# Mutations in a minibinder against the bacterial ATP synthase epsilon chain

The target was the bacterial ATP synthase epsilon chain: MTKSLFFNFIISSITMHFTLVSISRKALEFTDIEWVTIPTRDGEITILLNHEPLITALVPGILIVRADSKDTSYAIGGGVAEITAENVIVTADMVEDGTSLDIDAIRAKKEEAQKLLEEYKNRGESMDMETYVELEQQFLKESAKEQLSIG

The starting minibinder was: DILERLRARFGPLELIAREGNVRAYASRRPDGTYRVLVMIRPRAVLHKPPGYSRARAEELAAELVRRYAAR

Here is the predicted structure of the unmutated complex.
Amino acid sequence: MTKSLFFNFIISSITMHFTLVSISRKALEFTDIEWVTIPTRDGEITILLNHEPLITALVPGILIVRADSKDTSYAIGGGVAEITAENVIVTADMVEDGTSLDIDAIRAKKEEAQKLLEEYKNRGESMDMETYVELEQQFLKESAKEQLSIG
Amino acid sequence: DILERLRARFGPLELIAREGNVRAYASRRPDGTYRVLVMIRPRAVLHKPPGYSRARAEELAAELVRRYAAR
Repeated sequence: MTKSLFFNFIISSITMHFTLVSISRKALEFTDIEWVTIPTRDGEITILLNHEPLITALVPGILIVRADSKDTSYAIGGGVAEITAENVIVTADMVEDGTSLDIDAIRAKKEEAQKLLEEYKNRGESMDMETYVELEQQFLKESAKEQLSIG
Repeated sequence: DILERLRARFGPLELIAREGNVRAYASRRPDGTYRVLVMIRPRAVLHKPPGYSRARAEELAAELVRRYAAR
């Protein structure tokens, strides 16, 4: 076996594949990526190649994938990332690429969610945890879309 | 390789916590606050915005290395 064939086999076995899945659009597939950055409650995690499994919950925020020396950003909702040695699969309840975002609608929804959170707190009522989580998630999703739109 | 890239981007890194194969580093900023970086896997880095005191960075680093070593 020539050195070239052996080298190509070794290089192929170290590439990383990335799949981004949501209900809102077709799955996005990236082969041979350099890295991906995902938003988690603990912070941003950048993955280049992982030899040990990791499953982590995602918070709404910005996902960045680098391939061919170019960064591509997405606004994502909450979800799960499953990381293995050569694969990263992100499943999120929203994926937006910024091409059809209406910044005025986004800011209105963000403001509405923030207002509802403040009203809930100010009334002194015991807040239902499910309702609080939903409002917080909506605020974070709109904030991520806003960040993607402005740049 | 990753540590070299992190040092080039954030300057000197000080190891401040570890558990198993998980290592946490601190990068000191000119204003005296710290950024925490955690190598949770050989090629995966968790990073947080800067602004922590030294004591808070150490507490956070210890918590994160325990959490990710158990995963």

Every structure and every effect on binding described here was computed, and none was measured in an experiment.

1. The binder mutant L46I+K48L+R67K came out behind the starting design in the prediction. Originally, L46 in strand 4 lay against target D42, G43 and I45, K48 hydrogen-bonded to the backbone of target D42, and R67 in helix 2 formed a salt bridge with that aspartate. The mutant could not be placed reliably, and no single mutation could be blamed.

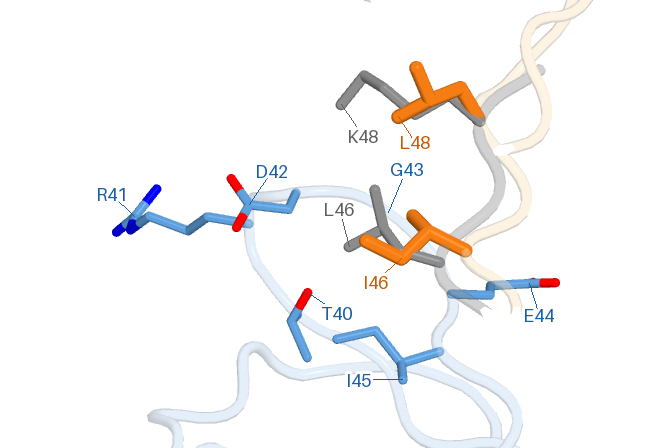
L46I and K48L near target D42, G43 and I45, with old side chains gray, new ones orange and target residues blue. In every panel, a dashed line is a polar contact in that particular model; only those that persist from model to model count as bonds in the text.

2. H47P was predicted to weaken binding. In strand 4, H47 had made a backbone hydrogen bond with target E44 and another hydrogen bond to target T46. Proline lacks an amide hydrogen and probably disrupted the strand pairing, although the mutant's position was uncertain.

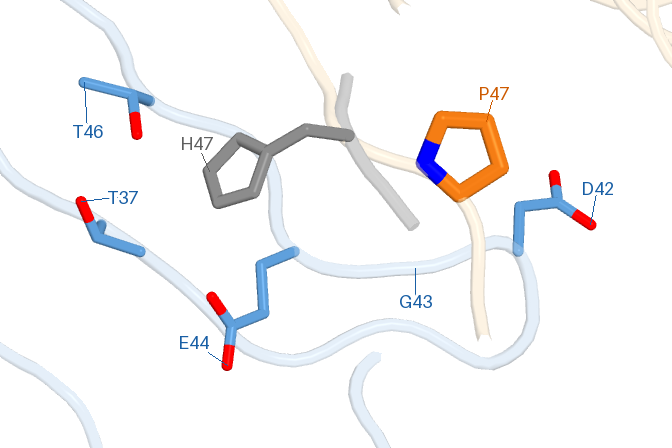
H47P overlaid on the earlier pose, beside target E44 and T46.

3. R43T+L46V+R67W also fell behind the starting design in the prediction. The binder's loop residue R43 had paired its backbone with target L48 and rested against target L48 and L49. No dependable complex emerged, but tryptophan could not have preserved the salt bridge to target D42, and both shorter side chains may have lost packing.

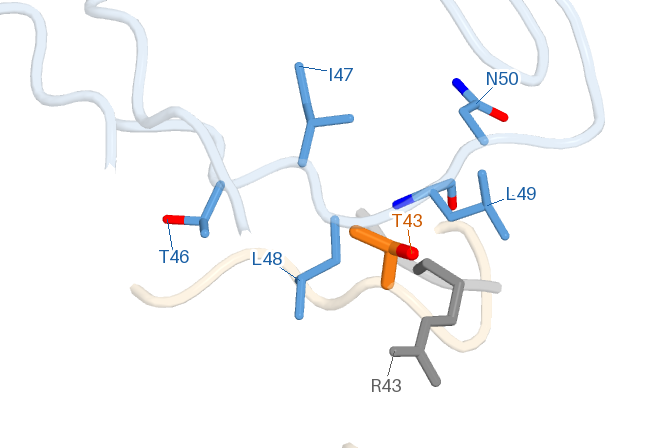
R43T superimposed on the earlier pose, near target L48 and L49.

4. For I2M+R43V, predicted binding weakened. I2 in helix 1 had only grazed target L48, whereas R43 had lain firmly against it. Replacing the long arginine with a short, branched residue was thus the likelier cause, though the mutant had no reliable placement to support this.

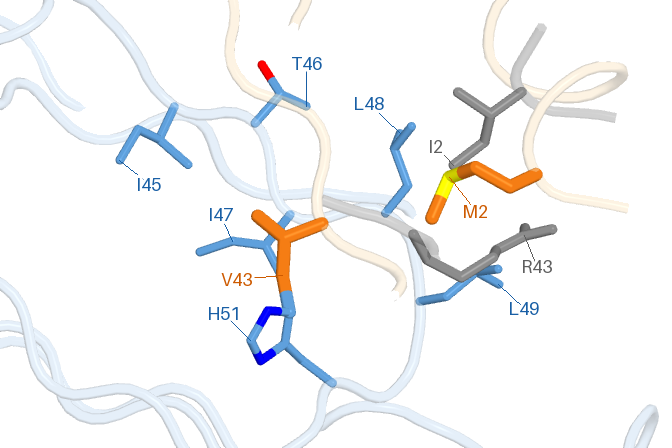
R43V and I2M with target I47, L48 and L49.

5. K48N came out behind in the prediction. Asparagine is uncharged and shorter than lysine, so it may have failed to reach the backbone of target D42 from strand 4. Its actual contacts could not be modelled with confidence.

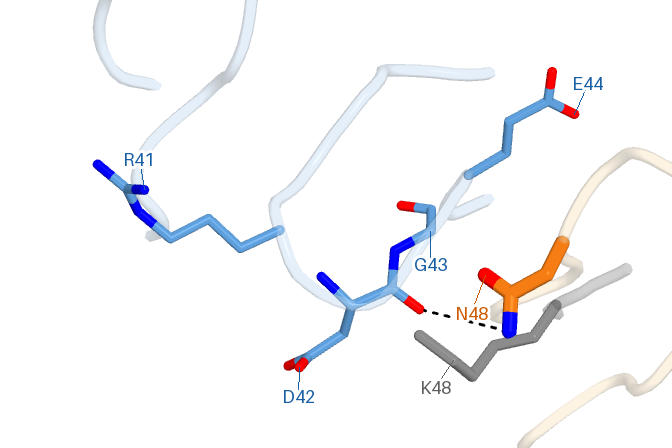
K48N beside target R41, D42, G43 and E44.

6. R5F was predicted to strengthen binding, and this mutant became the current lead. Where arginine in helix 1 had merely brushed target L48, phenylalanine settled against target W35, T46 and L48, a largely nonpolar patch that plausibly suited an aromatic ring. Binder R41 and R43 also shifted their packing to target H51, and R43 gained a hydrogen bond to the backbone of target L49.

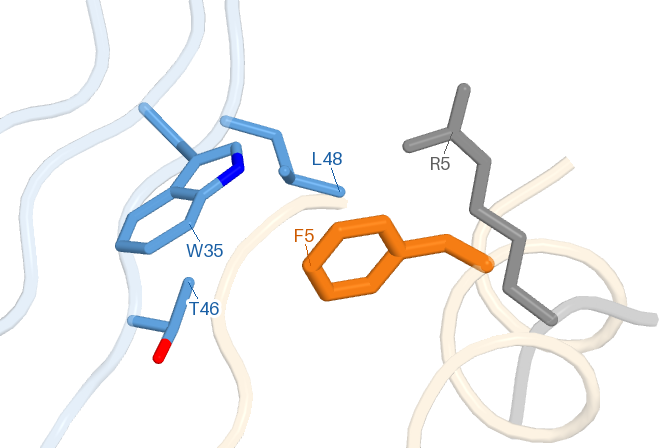
R5F among target W35, T46 and L48.

7. R41Q fell behind the current lead in the prediction. From strand 3, arginine had touched target H51 and formed a salt bridge with target E52. Glutamine instead hydrogen-bonded to the backbone of target P53, which apparently did not compensate.

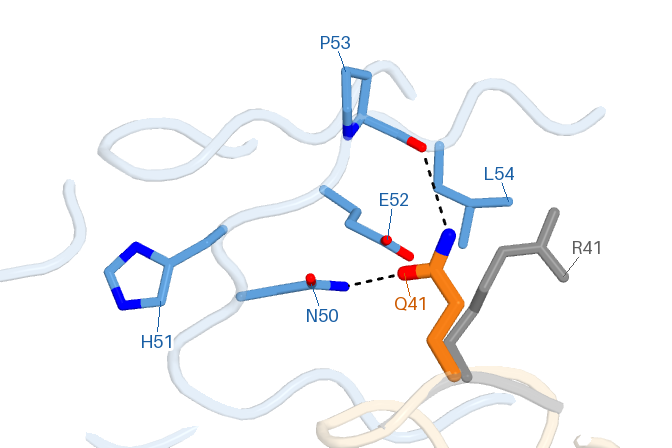
R41Q near target H51, E52 and P53.

8. R9K+H47F was predicted to weaken binding greatly. R9 in helix 1 had made only marginal contact with target W35, T37 and T46, while phenylalanine at binder position 47 removed a polar side chain beside target E44 and T46. The latter seemed the more damaging change, but the mutations were not separated and the complex was uncertain.

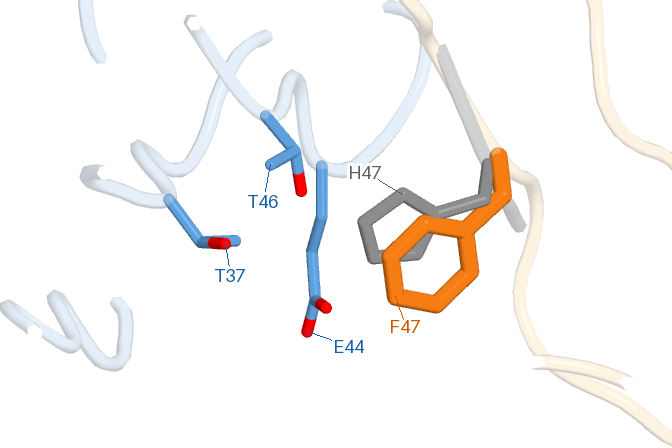
H47F laid onto the earlier pose, with target T37, E44 and T46.

9. I2M+V45F+K48R came out far ahead in the prediction, and all three mutations were carried forward. In strand 4, F45 kept valine's backbone bond to target T46 and added packing against it, while R48 kept the bond to target D42 and also leaned on that residue. M2, like isoleucine, contacted target L48. Binder F5 and H47 lost contacts with target T46, and binder P49 replaced H47 in packing against target E44. This mutant alone could not apportion the gain.

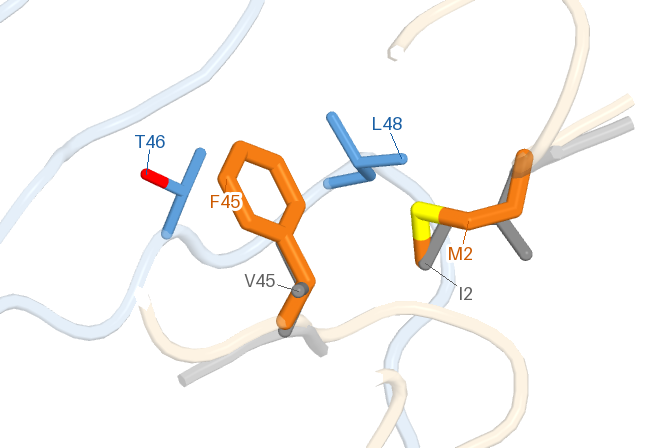
V45F and I2M with target T46 and L48.

10. With F45R, predicted binding weakened sharply. A flexible, charged side chain was presumably a poor substitute for the ring that had covered target T46, although no trustworthy arrangement of the mutant was obtained.

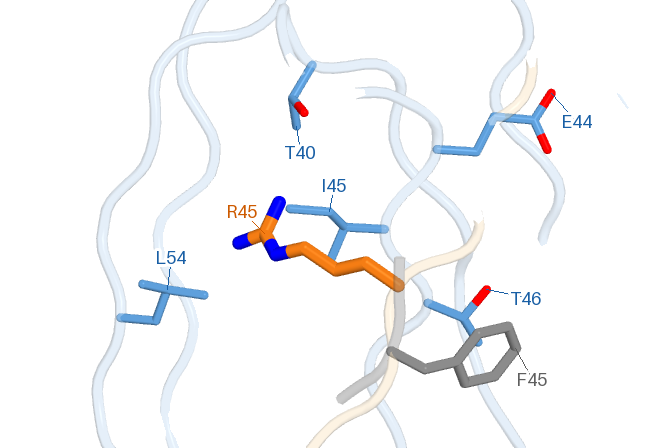
F45R overlaid on the earlier pose, near target E44, I45 and T46.

11. The prediction put F5H+F45T behind the current lead. H5 still touched target W35 and L48, but T45 retained only the backbone bond to target T46, suggesting that lost packing mattered. A new hydrogen bond from binder R9 to target T46 may have cushioned the loss.

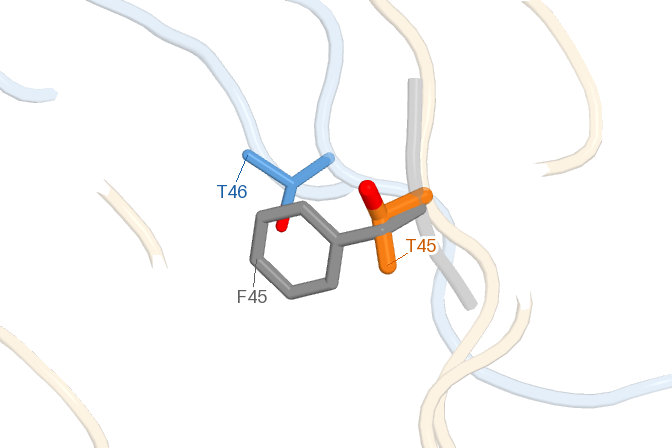
F45T beside target T46.

12. H47N came out ahead in the prediction and joined the current lead. Both histidine and asparagine paired with the backbone of target E44 and made a further hydrogen bond to it, while binder P49 lost its packing there. These contacts did not explain the improvement.

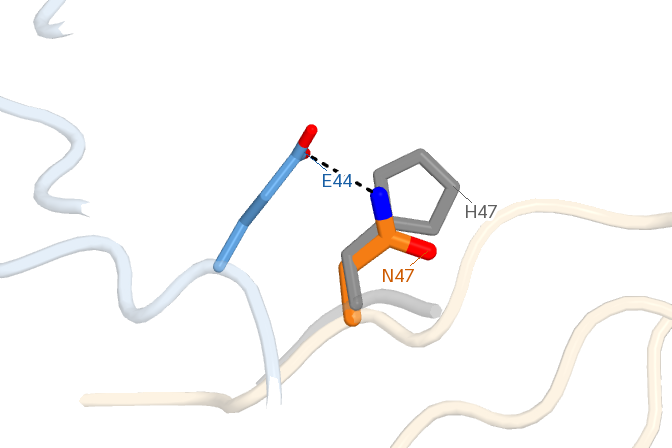
H47N beside target E44.

13. F45V+N47L was predicted to weaken binding considerably. It removed both the ring over target T46 and the polar amide next to target E44. Either loss could have contributed, and the mutant's placement remained unresolved.

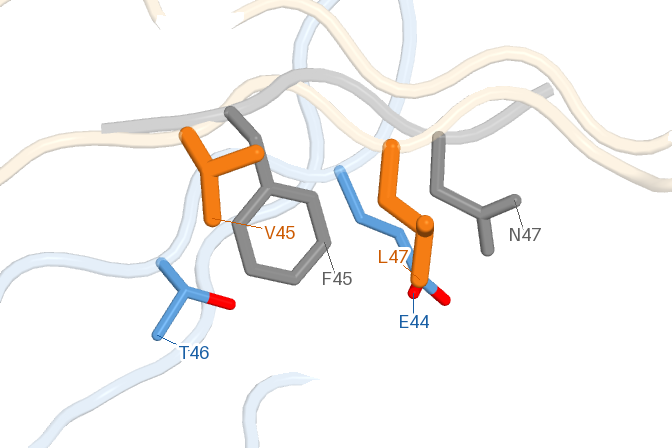
F45V and N47L with target E44 and T46.

14. F45V alone came out far behind in the prediction. Valine preserved the backbone bond to target T46 but not the packing, and binder R9 lost its contact with target W35. This reversion implied that F45 had supplied much of the gain in mutant 9.

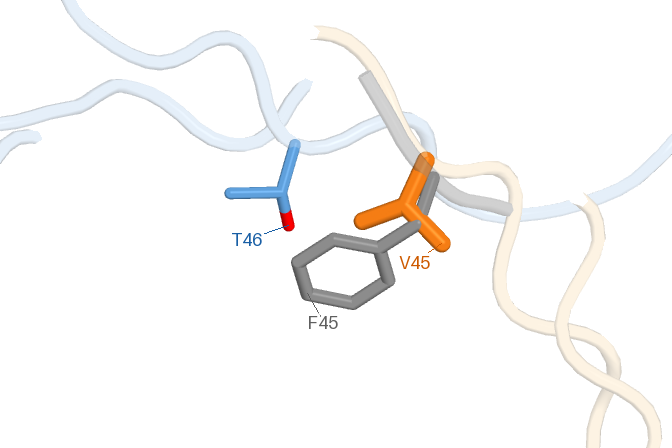
F45V next to target T46.

15. F45L likewise weakened predicted binding by a large margin. Leucine kept only the backbone bond to target T46, and binder R9 again parted from target W35. Hydrophobicity therefore appeared insufficient here without a flat aromatic ring.

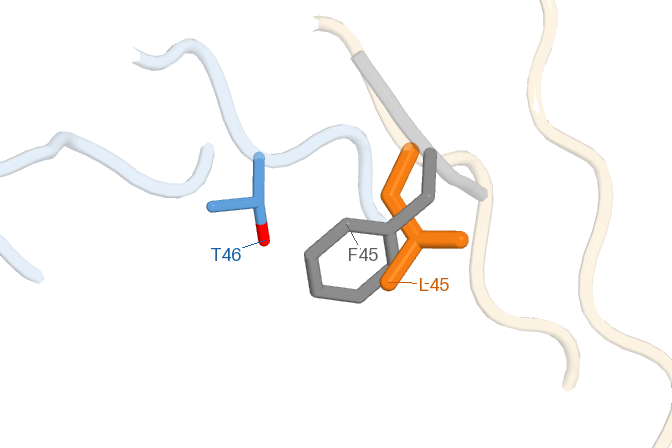
F45L next to target T46.

16. A44S+F45Y was predicted to strengthen binding, and both mutations entered the current lead. Y45 retained the backbone bond and packing at target T46 and added a hydrogen bond to it. In the same strand, alanine had simply touched target H51, whereas S44 hydrogen-bonded to it and lay against target I47. Either new hydroxyl, or both, may have been responsible.

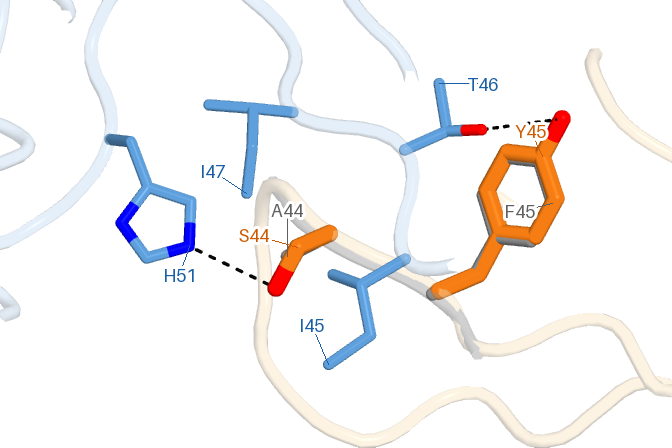
F45Y and A44S with target T46, I47 and H51.

17. R41S came out about level in the prediction and was not retained. Serine gave up the salt bridge to target E52 and the packing against target L54, but hydrogen-bonded to target H51. The salt bridge thus seemed replaceable in this background, despite the earlier result with glutamine.

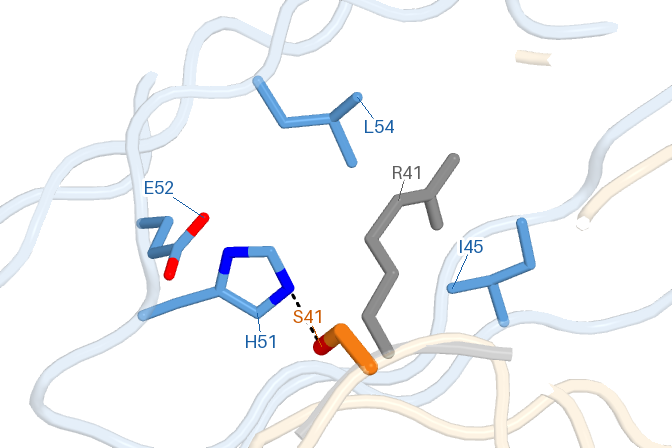
R41S near target H51, E52 and L54.

18. R43M+Y45F+R48M finished far behind the current lead in the prediction. M43 kept arginine's backbone pairing and packing but lost its hydrogen bond to the backbone of target L49. F45 lost tyrosine's extra bond to target T46, and M48 scarcely reached target D42. Binder L46 also left target I45. The polar losses probably added up, though their shares were unknown.

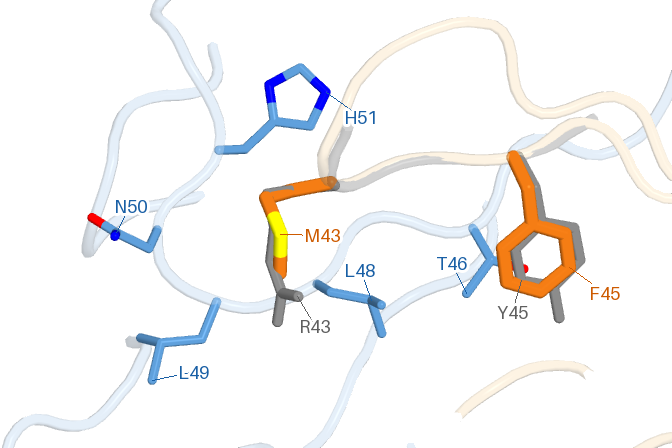
R43M and Y45F with target T46, L48, L49 and H51.

19. R48I was predicted to weaken binding. Isoleucine only skimmed target D42 and G43, without arginine's hydrogen bond to the target backbone, and binder R67 lost its packing against target D42. Together with K48N, this suggested that the position needed a long, basic hydrogen-bond donor.

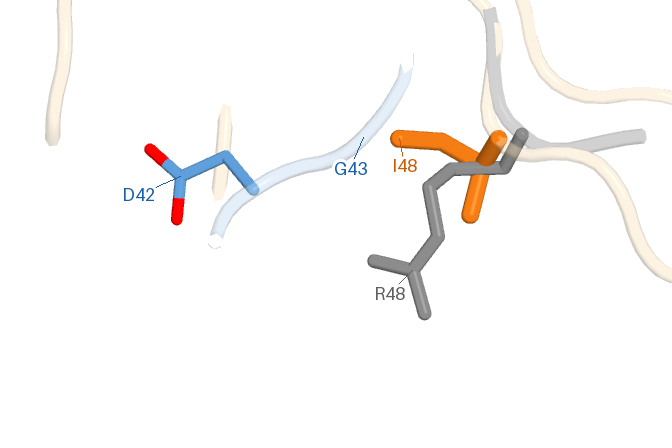
R48I beside target D42 and G43.

The best design was mutant 16, which carried I2M+R5F+A44S+V45Y+H47N+K48R, had a confidently modelled interface and came out far ahead of the start in the prediction: DMLEFLRARFGPLELIAREGNVRAYASRRPDGTYRVLVMIRPRSYLNRPPGYSRARAEELAAELVRRYAAR

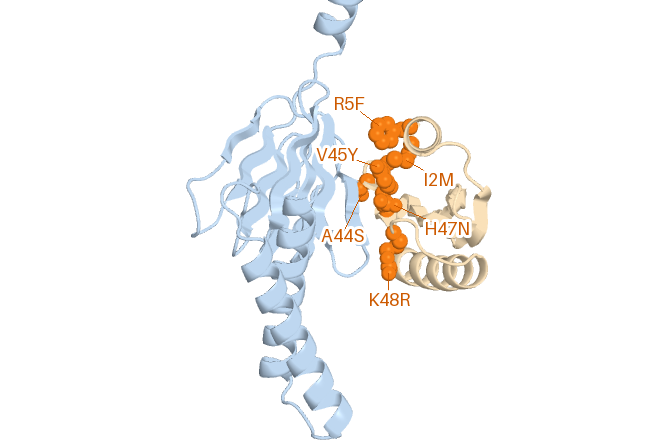
The final complex, with the target pale blue, the binder pale orange and side chains that differ from the start as orange spheres.

Overall, the predictions favored a binder whose strand 4 and preceding loop paired with the backbone of target E44, T46 and L48. The clearest side-chain preference was an aromatic ring at binder position 45, over target T46, with tyrosine alongside S44 faring best. They also favored phenylalanine at binder position 5 near target W35 and L48, asparagine at 47 facing target E44, and arginine or lysine at 48 reaching the backbone of target D42.

Binder R43, L46 and R67 were replaced only in combinations, all unfavorable, so the case for keeping each was less direct. Binder L64 and Y68 also contacted target D42 but went untested, and position 41 tolerated serine. The predictions argued against nonaromatic residues at binder position 45, proline and probably nonpolar residues at 47, and short or nonpolar side chains at 48.